The starting design was a nanobody modelled against the DNA translocase FtsK from Bacillota. Nothing was measured at the bench: all structures and outcomes described here are computational predictions.

Target sequence: MFIFFKRRFWNSGILDETFKSFCIGANVESAVVGTSITKYEIKLATGTKVSRVVNLSDDLALALAAKDTRIEAPIPGKSLVGVDIPNA

Starting nanobody: EVQLVESGGGLVQPGGSLRLSCTTSTSISSLEEIGWYRQAPGKQRELVASIINNYILVYADSMKGRFTISRDNARNTVFLEMNNLTTEDTAVYYCNALLEISPHYGLDYWGQGTQVTVSS

This is the structural model for those sequences.
């Protein structure tokens, strides 16, 4: 029996497709689920500038249908960019 | 149909460690999601850790750093390494898999669960 199911981590797919559509060498590596927000940790391909991801903030908010996204670039101590998205 | 069998639960003292295993009847690489949830008495089932699209590691914030999810594709097995356990980690731990049929439809599978009890 098929179950209609909203994917719990739908946002990771949206992020990766957005990066691909803007030809940015970046992908979601991991996610940390908190009580009110989920932090997606984005790995950048060698040679990809952090500023390219930061400059996508409006496009990411549009693609995610989210108004309260925050970008942390870089995450202290990591070669990753953080994107905080409110939980539904 | 995907069958999931958990093992490795038991009684452990605070500060101790356990490794849970989940063996699947199908290839892990064919699953949209495979991972671990838990349910403590009187509480809702909650995410512990999961592997998404074969490469994205997801953790509940309260468990990151103490718990590690991993897999052995050759043996169709997913592991949960649990370290520095406290009594708040006492729960039934369930293996969960999602087989995606289309972008918005999937088959959701659960194991029967394995009890983890943290007590002095």
């Amino acid at each position: 029996m098929f179950i209609f199911f909203k994917r719990r981590f739908w946002n990771s797919g949206i992020l990766d497709e957005t990066f691909k559509s803007f030809c940015i060498g970046a992908n979601v590596e991991s996610a940390v689920v908190g009580t009110s927000i989920t932090k997606y940790e984005i790995k950048l391909a060698t040679g990809t500038k952090v500023s390219r991801v930061v400059n996508l903030s409006d496009d990411l908010a549009l693609a995610l249908a989210a108004k309260d996204t925050r970008i942390e670039a870089p995450i202290p101590g990591k070669s990753l960019v953080g994107v905080d998205i409110p939980n539904a | 149909e995907v069958q999931l069998v958990e093992s490795g639960g038991g009684l452990v003292q605070p500060g101790g460690s356990l490794r849970l295993s989940c063996t699947t009847s199908t290839s892990i690489s064919s699953l949209e999601e495979i991972g671990w949830y838990r349910q403590a008495p009187g509480k809702q089932r909650e995410l512990v850790a999961s592997i998404i699209n074969n490469y994205i590691l997801v953790y509940a914030d309260s468990m990151k750093g103490r718990f590690t999810i991993s897999r052995d594709n050759a043996r169709n097995t997913v592991f949960l390494e649990m370290n520095n356990l406290t009594t708040e980690d006492t729960a039934v731990y369930y293996c969960n898999a999602l087989l995606e049929i289309s972008p918005h439809y999937g088959l959701d599978y659960w194991g029967q669960g394995t009890q983890v009890t943290v007590s002095s």

Residues are numbered sequentially along each chain, without an antibody numbering scheme. The binder's CDR2 ran alongside a target strand, where L57, Y59 and framework residue D61 made backbone hydrogen bonds to target E29, A31 and V33. Binder I56 and V58 rested against the same strand, while Y55 hydrogen-bonded to target D16. In CDR1, E32 and E33 formed salt bridges with target R7 and R8, respectively, and CDR3 lay among aromatic residues near the target's N-terminus. Each trial edited the best design so far, termed the parent sequence.

## Trial 1: G106D

The CDR3 edit G106D was predicted to be tolerated, without advantage. Glycine had grazed target F2, I3 and F5, whereas aspartate grazed target K6 and R7. Binder D108 gained a salt bridge to target R8 as L107 left target F2, changes that may have cancelled. The edit was not kept.

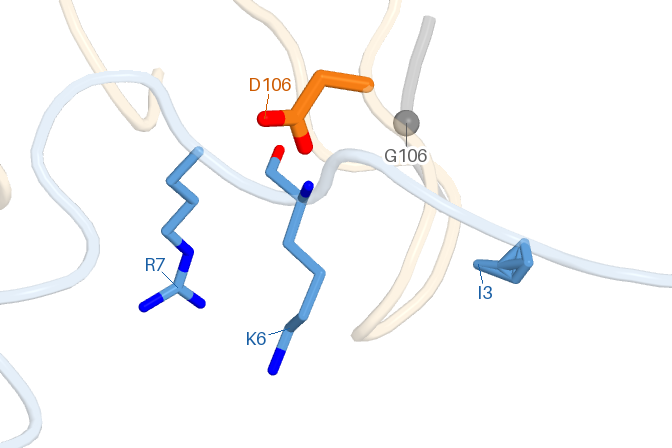
G106D near target I3, K6 and R7, with the old residue gray, the new orange and target residues blue. Here and below, any dashes link polar atoms that lie close in one sampled model; the text counts only contacts that most of the models share.

## Trial 2: L107V

L107V was neutral by the score and was not retained. Leucine had rested against target F2, while the shorter valine only brushed target I3, suggesting that this CDR3 contact contributed little.

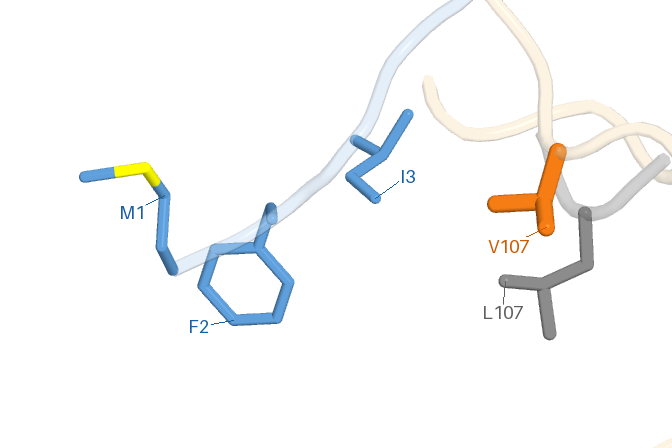
L107V with target M1, F2 and I3.

## Trial 3: E33D/I101T

E33D/I101T left predicted binding essentially unchanged, and the parent sequence stood. The shorter acid at position 33 preserved the salt bridge to target R8, which binder D108 also engaged. Threonine at 101 exchanged isoleucine's contact with target F2 for a marginal one with target F4.

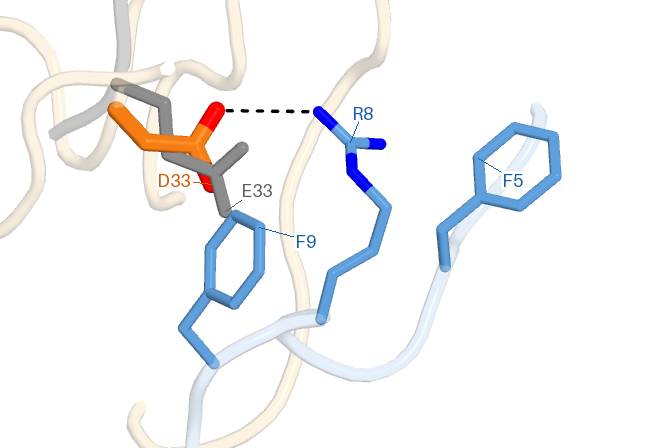
E33D with target F5, R8 and F9.

## Trial 4: Y59G

Y59G was predicted to be severely damaging and was discarded. Tyrosine had bonded through its backbone to target A31 and V33, but the variant could not be placed reliably. Glycine can make the same bonds, so its flexibility, or the missing ring, may have destabilized the pairing strand.

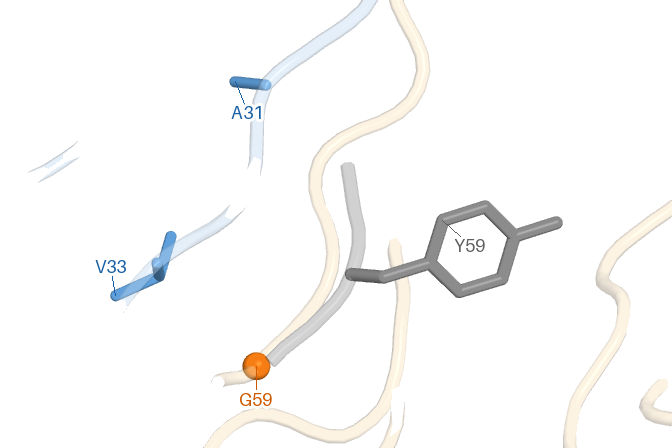
Y59G laid onto the parent sequence's pose, with target A31 and V33.

## Trial 5: L57I/L98K/E100R

L57I/L98K/E100R was far inferior by the score and was rejected. Previously, L57 had paired with target E29 and A31, L98 had contacted target F5, and E100 had bridged to target R7. No dependable pose emerged. Added positive charge near the target's basic residues was a plausible cause, but no edit was tested alone.

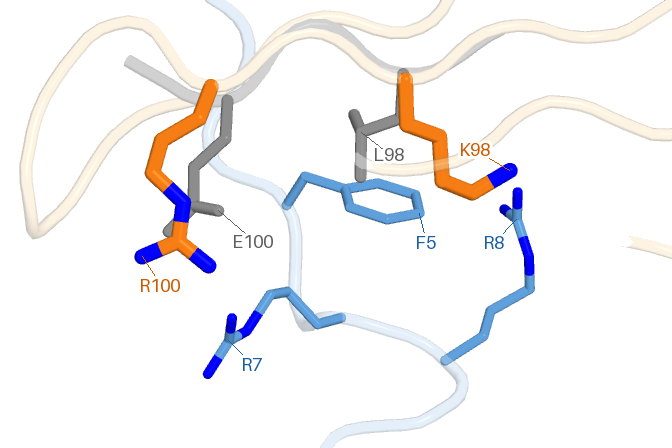
E100R and L98K laid onto the parent sequence's pose, with target F5, R7 and R8.

## Trial 6: Y55H/Y105S/L107A

Y55H/Y105S/L107A was predicted to improve binding and gave the new parent sequence. Position 55 lost its hydrogen bond to target D16, position 105 moved from target F4 to F2, and alanine at 107 held no steady contact. Elsewhere, binder E32, Y37 and L47 gained contacts with target F9, K6 and R8, respectively, while losses included the bridge from E100 to target R7. These mixed changes did not clearly explain the gain or assign it to one edit.

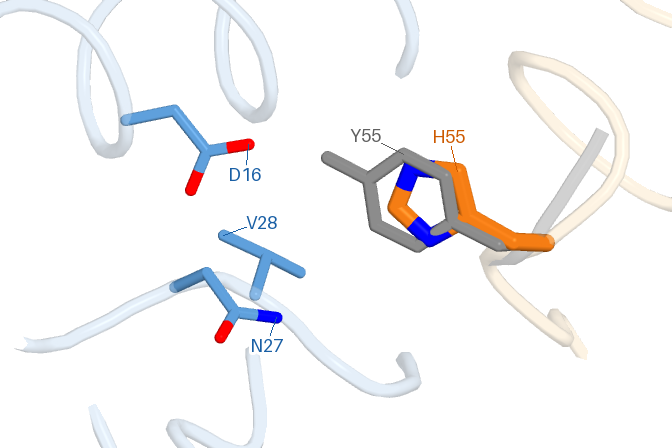
Y55H with target D16, N27 and V28.

## Trial 7: H55R

H55R was predicted to strengthen binding and was carried forward. Histidine had only skimmed target V28 and E29. Arginine formed a salt bridge with target D16 and a hydrogen bond to the backbone of target V28, although binder Y37 lost its bond to target K6. The long, cationic side chain probably suited this site because it could reach both the helix and the strand.

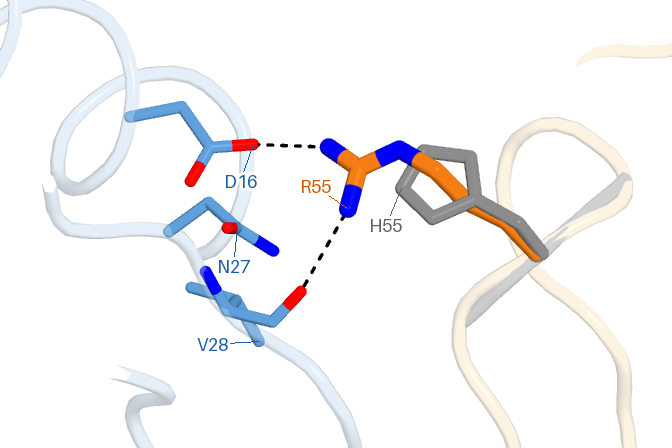
H55R with target D16, N27 and V28.

## Trial 8: I56V

I56V was predicted to impair binding and was dropped. Valine still contacted target V28 and S30, but the pose shifted, separating binder E32 from target F9 and breaking a hydrogen bond from binder N96 to target K6. Isoleucine's extra carbon may have helped seat CDR2.

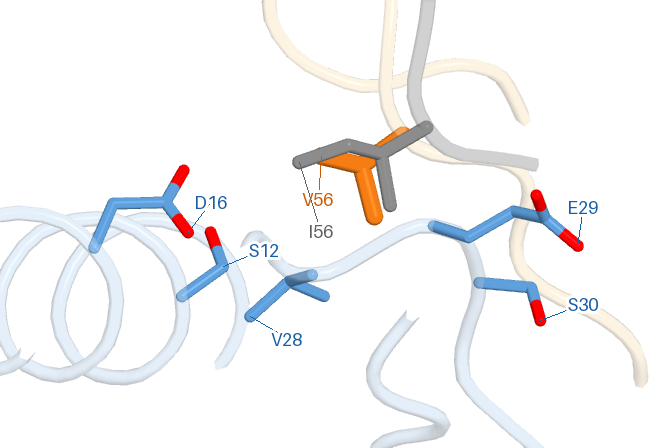
I56V with target S12, D16, V28, E29 and S30.

## Trial 9: E33A

E33A was predicted to be tolerated but did not displace the parent sequence. The salt bridge to target R8 gave way to a nonpolar contact with target F9. In the shifted pose, binder E32 bridged to target R7 and V58 reached target F9, possibly compensating for the loss.

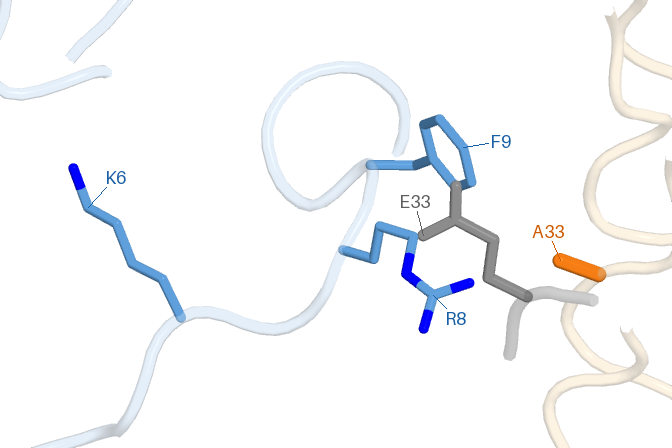
E33A with target K6, R8 and F9.

## Trial 10: I52Y/I56T/Y59Q

I52Y/I56T/Y59Q was inferior by the score and was not kept. Position 52 retained target F9 but exchanged target R8 for S12, and Q59 preserved the backbone pairing. Threonine at 56 lost contact with target V28, and in the altered pose binder R55 lost its bond to that residue. A smaller, more polar side chain at 56 may have fitted poorly, though the effects could not be separated.

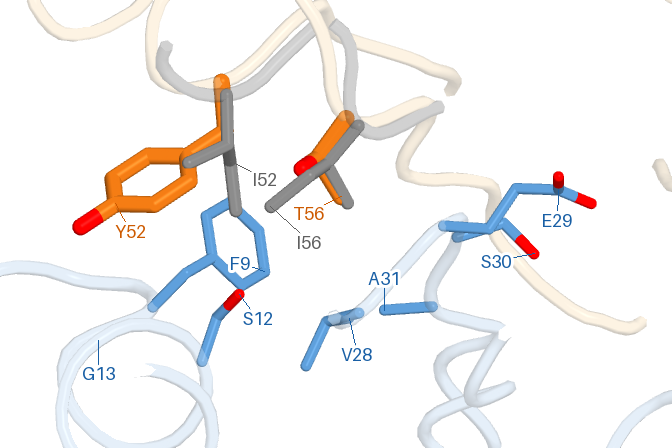
I56T and I52Y with target residues including F9, S12, V28 and S30.

## Trial 11: I56V/G106D

I56V/G106D was predicted to weaken binding, so the parent sequence stayed. Valine retained target V28 and S30, and both D106 and E100 gained salt bridges to target R7. However, binder I52 left target R8 and N96 lost its bond to target K6. The new charge pairs apparently could not offset the cost seen with I56V alone.

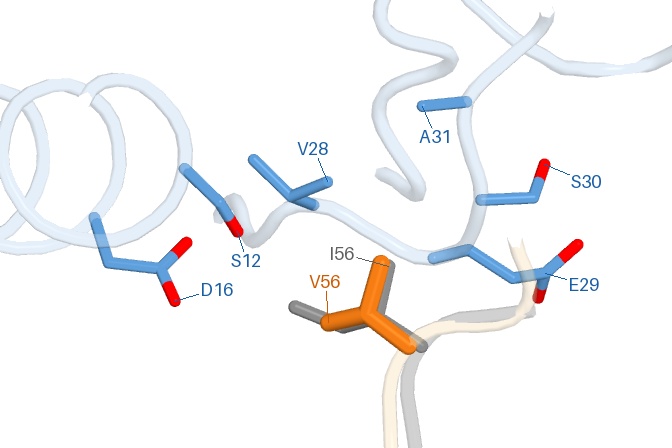
I56V with target residues including V28, S30 and A31.

## Trial 12: I56Y/V58W/D108L

I56Y/V58W/D108L was predicted to impair binding greatly and was rejected. I56 and V58 had lain against the target strand, and D108 had bridged to target K6. The variant's placement was uncertain, so crowding by the two aromatic rings and loss of the charge pair both remained conjectures.

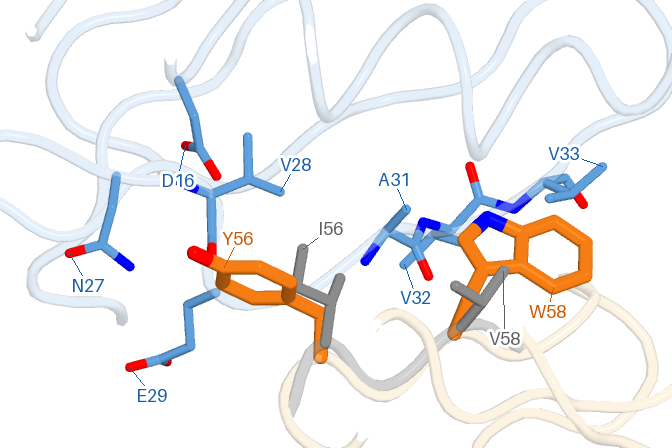
I56Y and V58W laid onto the parent sequence's pose, with target residues including V28, A31 and V33.

## Trial 13: V58E

V58E was predicted to be highly damaging and was discarded. Valine had sat against target A31, and the variant yielded no trustworthy arrangement. The likely difficulty was burying a charged carboxylate against a nonpolar part of the strand.

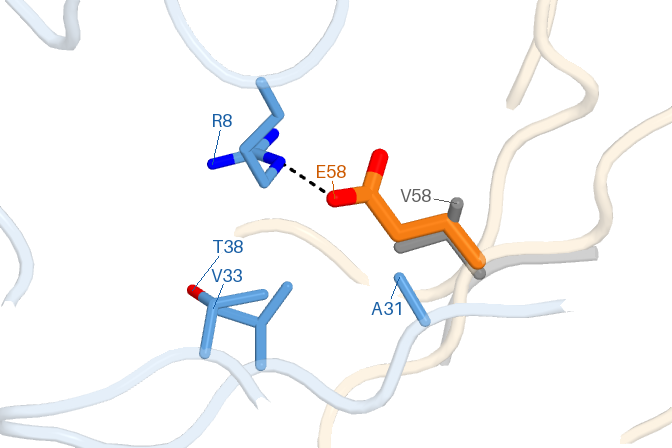
V58E with target R8, A31, V33 and T38.

## Trial 14: L57K

With L57K, predicted binding remained about level, and the edit was not adopted. The backbone bond to target A31 persisted, while that to target E29 disappeared. Unlike position 58, this position seemed to act mainly through its backbone, which would explain its tolerance of a charge.

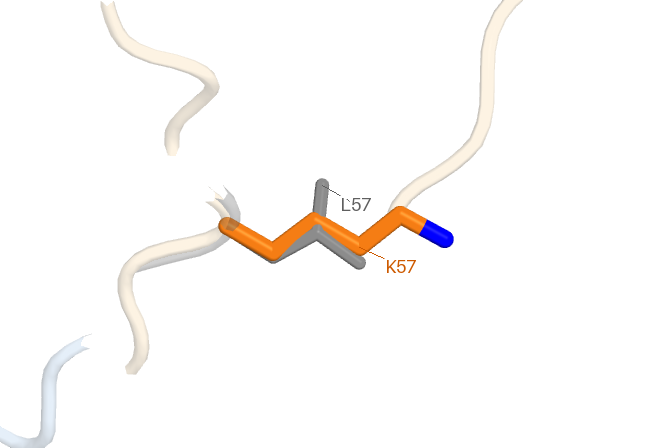
L57K, with no target residue close enough to be drawn.

## Trial 15: L57Y/Y59F/S105N

L57Y/Y59F/S105N was predicted to weaken binding sharply and was set aside. Positions 57 and 59 had paired with the target strand, while S105 had made only glancing contacts. The variant could not be positioned with confidence. Because all three new residues can make ordinary backbone bonds, the earlier contacts did not explain the result.

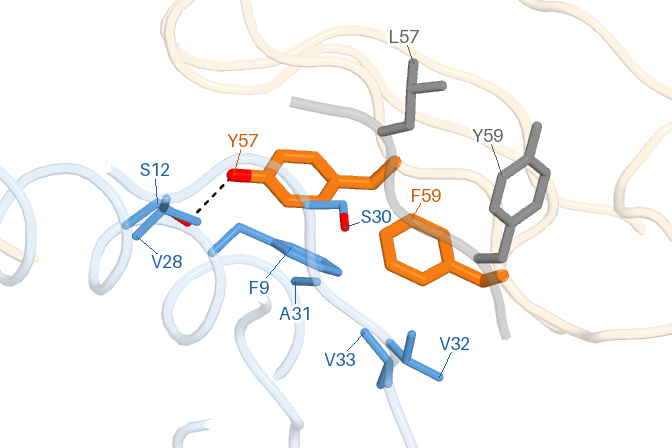
L57Y and Y59F with target residues including S30, A31, V32 and V33.

## Trial 16: L57I/L98K

L57I/L98K was superior by the score and became the parent sequence. I57 kept the backbone bond to target A31 but not to E29. L98 had contacted target F4, K6 and F9, whereas lysine had no stable partner, so the contacts did not account for the gain. Both edits had appeared in trial 5, which cast suspicion on E100R there, although the parent sequence had also changed.

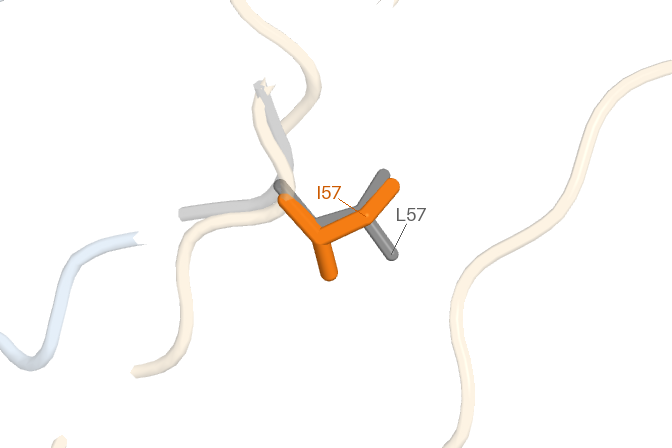
L57I, with no target residue near enough to be shown.

## Trial 17: I56V/I57R/H104N

I56V/I57R/H104N was predicted to be damaging and was not retained. Valine maintained contact with target V28 and S30, and R57 restored the backbone bond to target E29, but asparagine lost histidine's contact with target F4. The outcome agreed with that of I56V alone, without clearing the other edits.

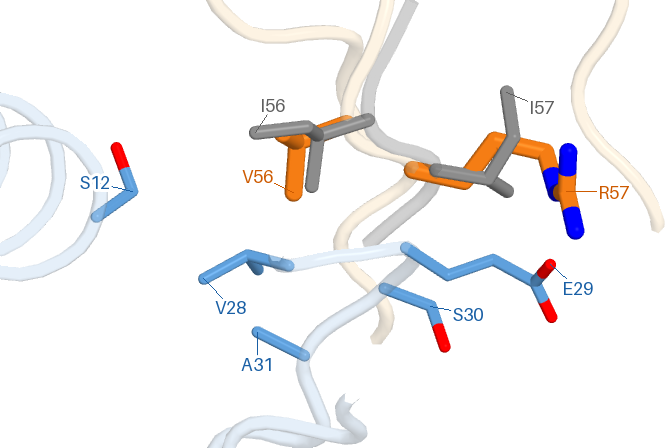
I56V and I57R with target S12 and V28 through A31.

## Trial 18: N53I/H104F

N53I/H104F was inferior by the score, leaving the parent sequence in place. Position 53 still contacted target F9, while phenylalanine at 104 left target F4 and only brushed F2. Binder E100 gained a salt bridge to target K6. Losing target F4 may have mattered, as in trial 17, but position 104 was never edited alone.

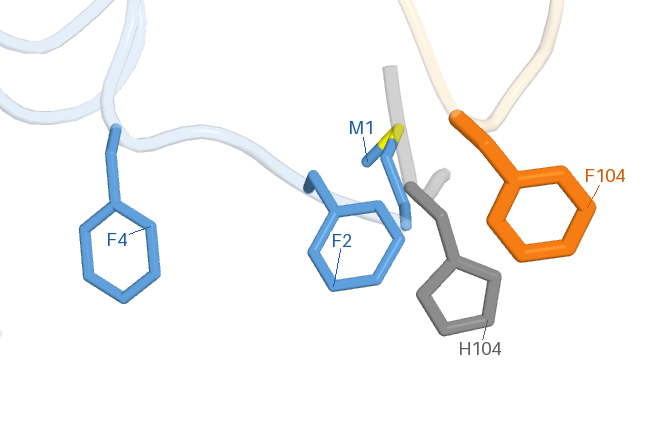
H104F with target M1, F2 and F4.

## The final design and the target's preferences

The best design came from trial 16. It carried Y55R/L57I/L98K/Y105S/L107A, had a confidently modelled interface, and was far superior to the start by the score.

Final nanobody: EVQLVESGGGLVQPGGSLRLSCTTSTSISSLEEIGWYRQAPGKQRELVASIINNRIIVYADSMKGRFTISRDNARNTVFLEMNNLTTEDTAVYYCNAKLEISPHSGADYWGQGTQVTVSS

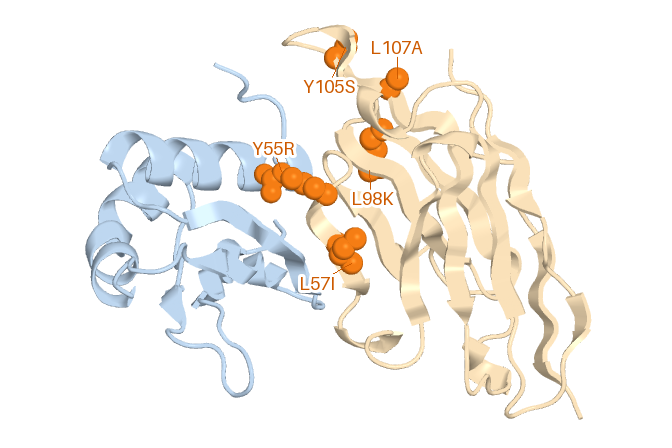
The final complex, with the target pale blue, the binder pale orange and side chains that differ from the start as orange spheres.

The predictions favored a binder that paired its backbone at positions 57, 59 and 61 with target A31 and V33. Along this strand they preferred arginine at 55, reaching target D16 and V28, and branched nonpolar side chains at 56 and 58, specifically isoleucine and valine. Position 57 accepted leucine, isoleucine or lysine, while tyrosine remained the best-supported choice at 59.

Beyond the strand, binder E32 and E33 complemented target R7 and R8, although the acid at 33 was dispensable. Binder I52 and N53 covered target F9, and H104 met target F4. Large hydrophobic side chains were not required at binder positions 98, 105 or 107.

The predictions most directly disfavored valine at 56, glutamate at 58 and glycine at 59. Combined edits also argued, less certainly, against aromatic bulk at 56 and 58, arginine at 100 and replacement of binder H104.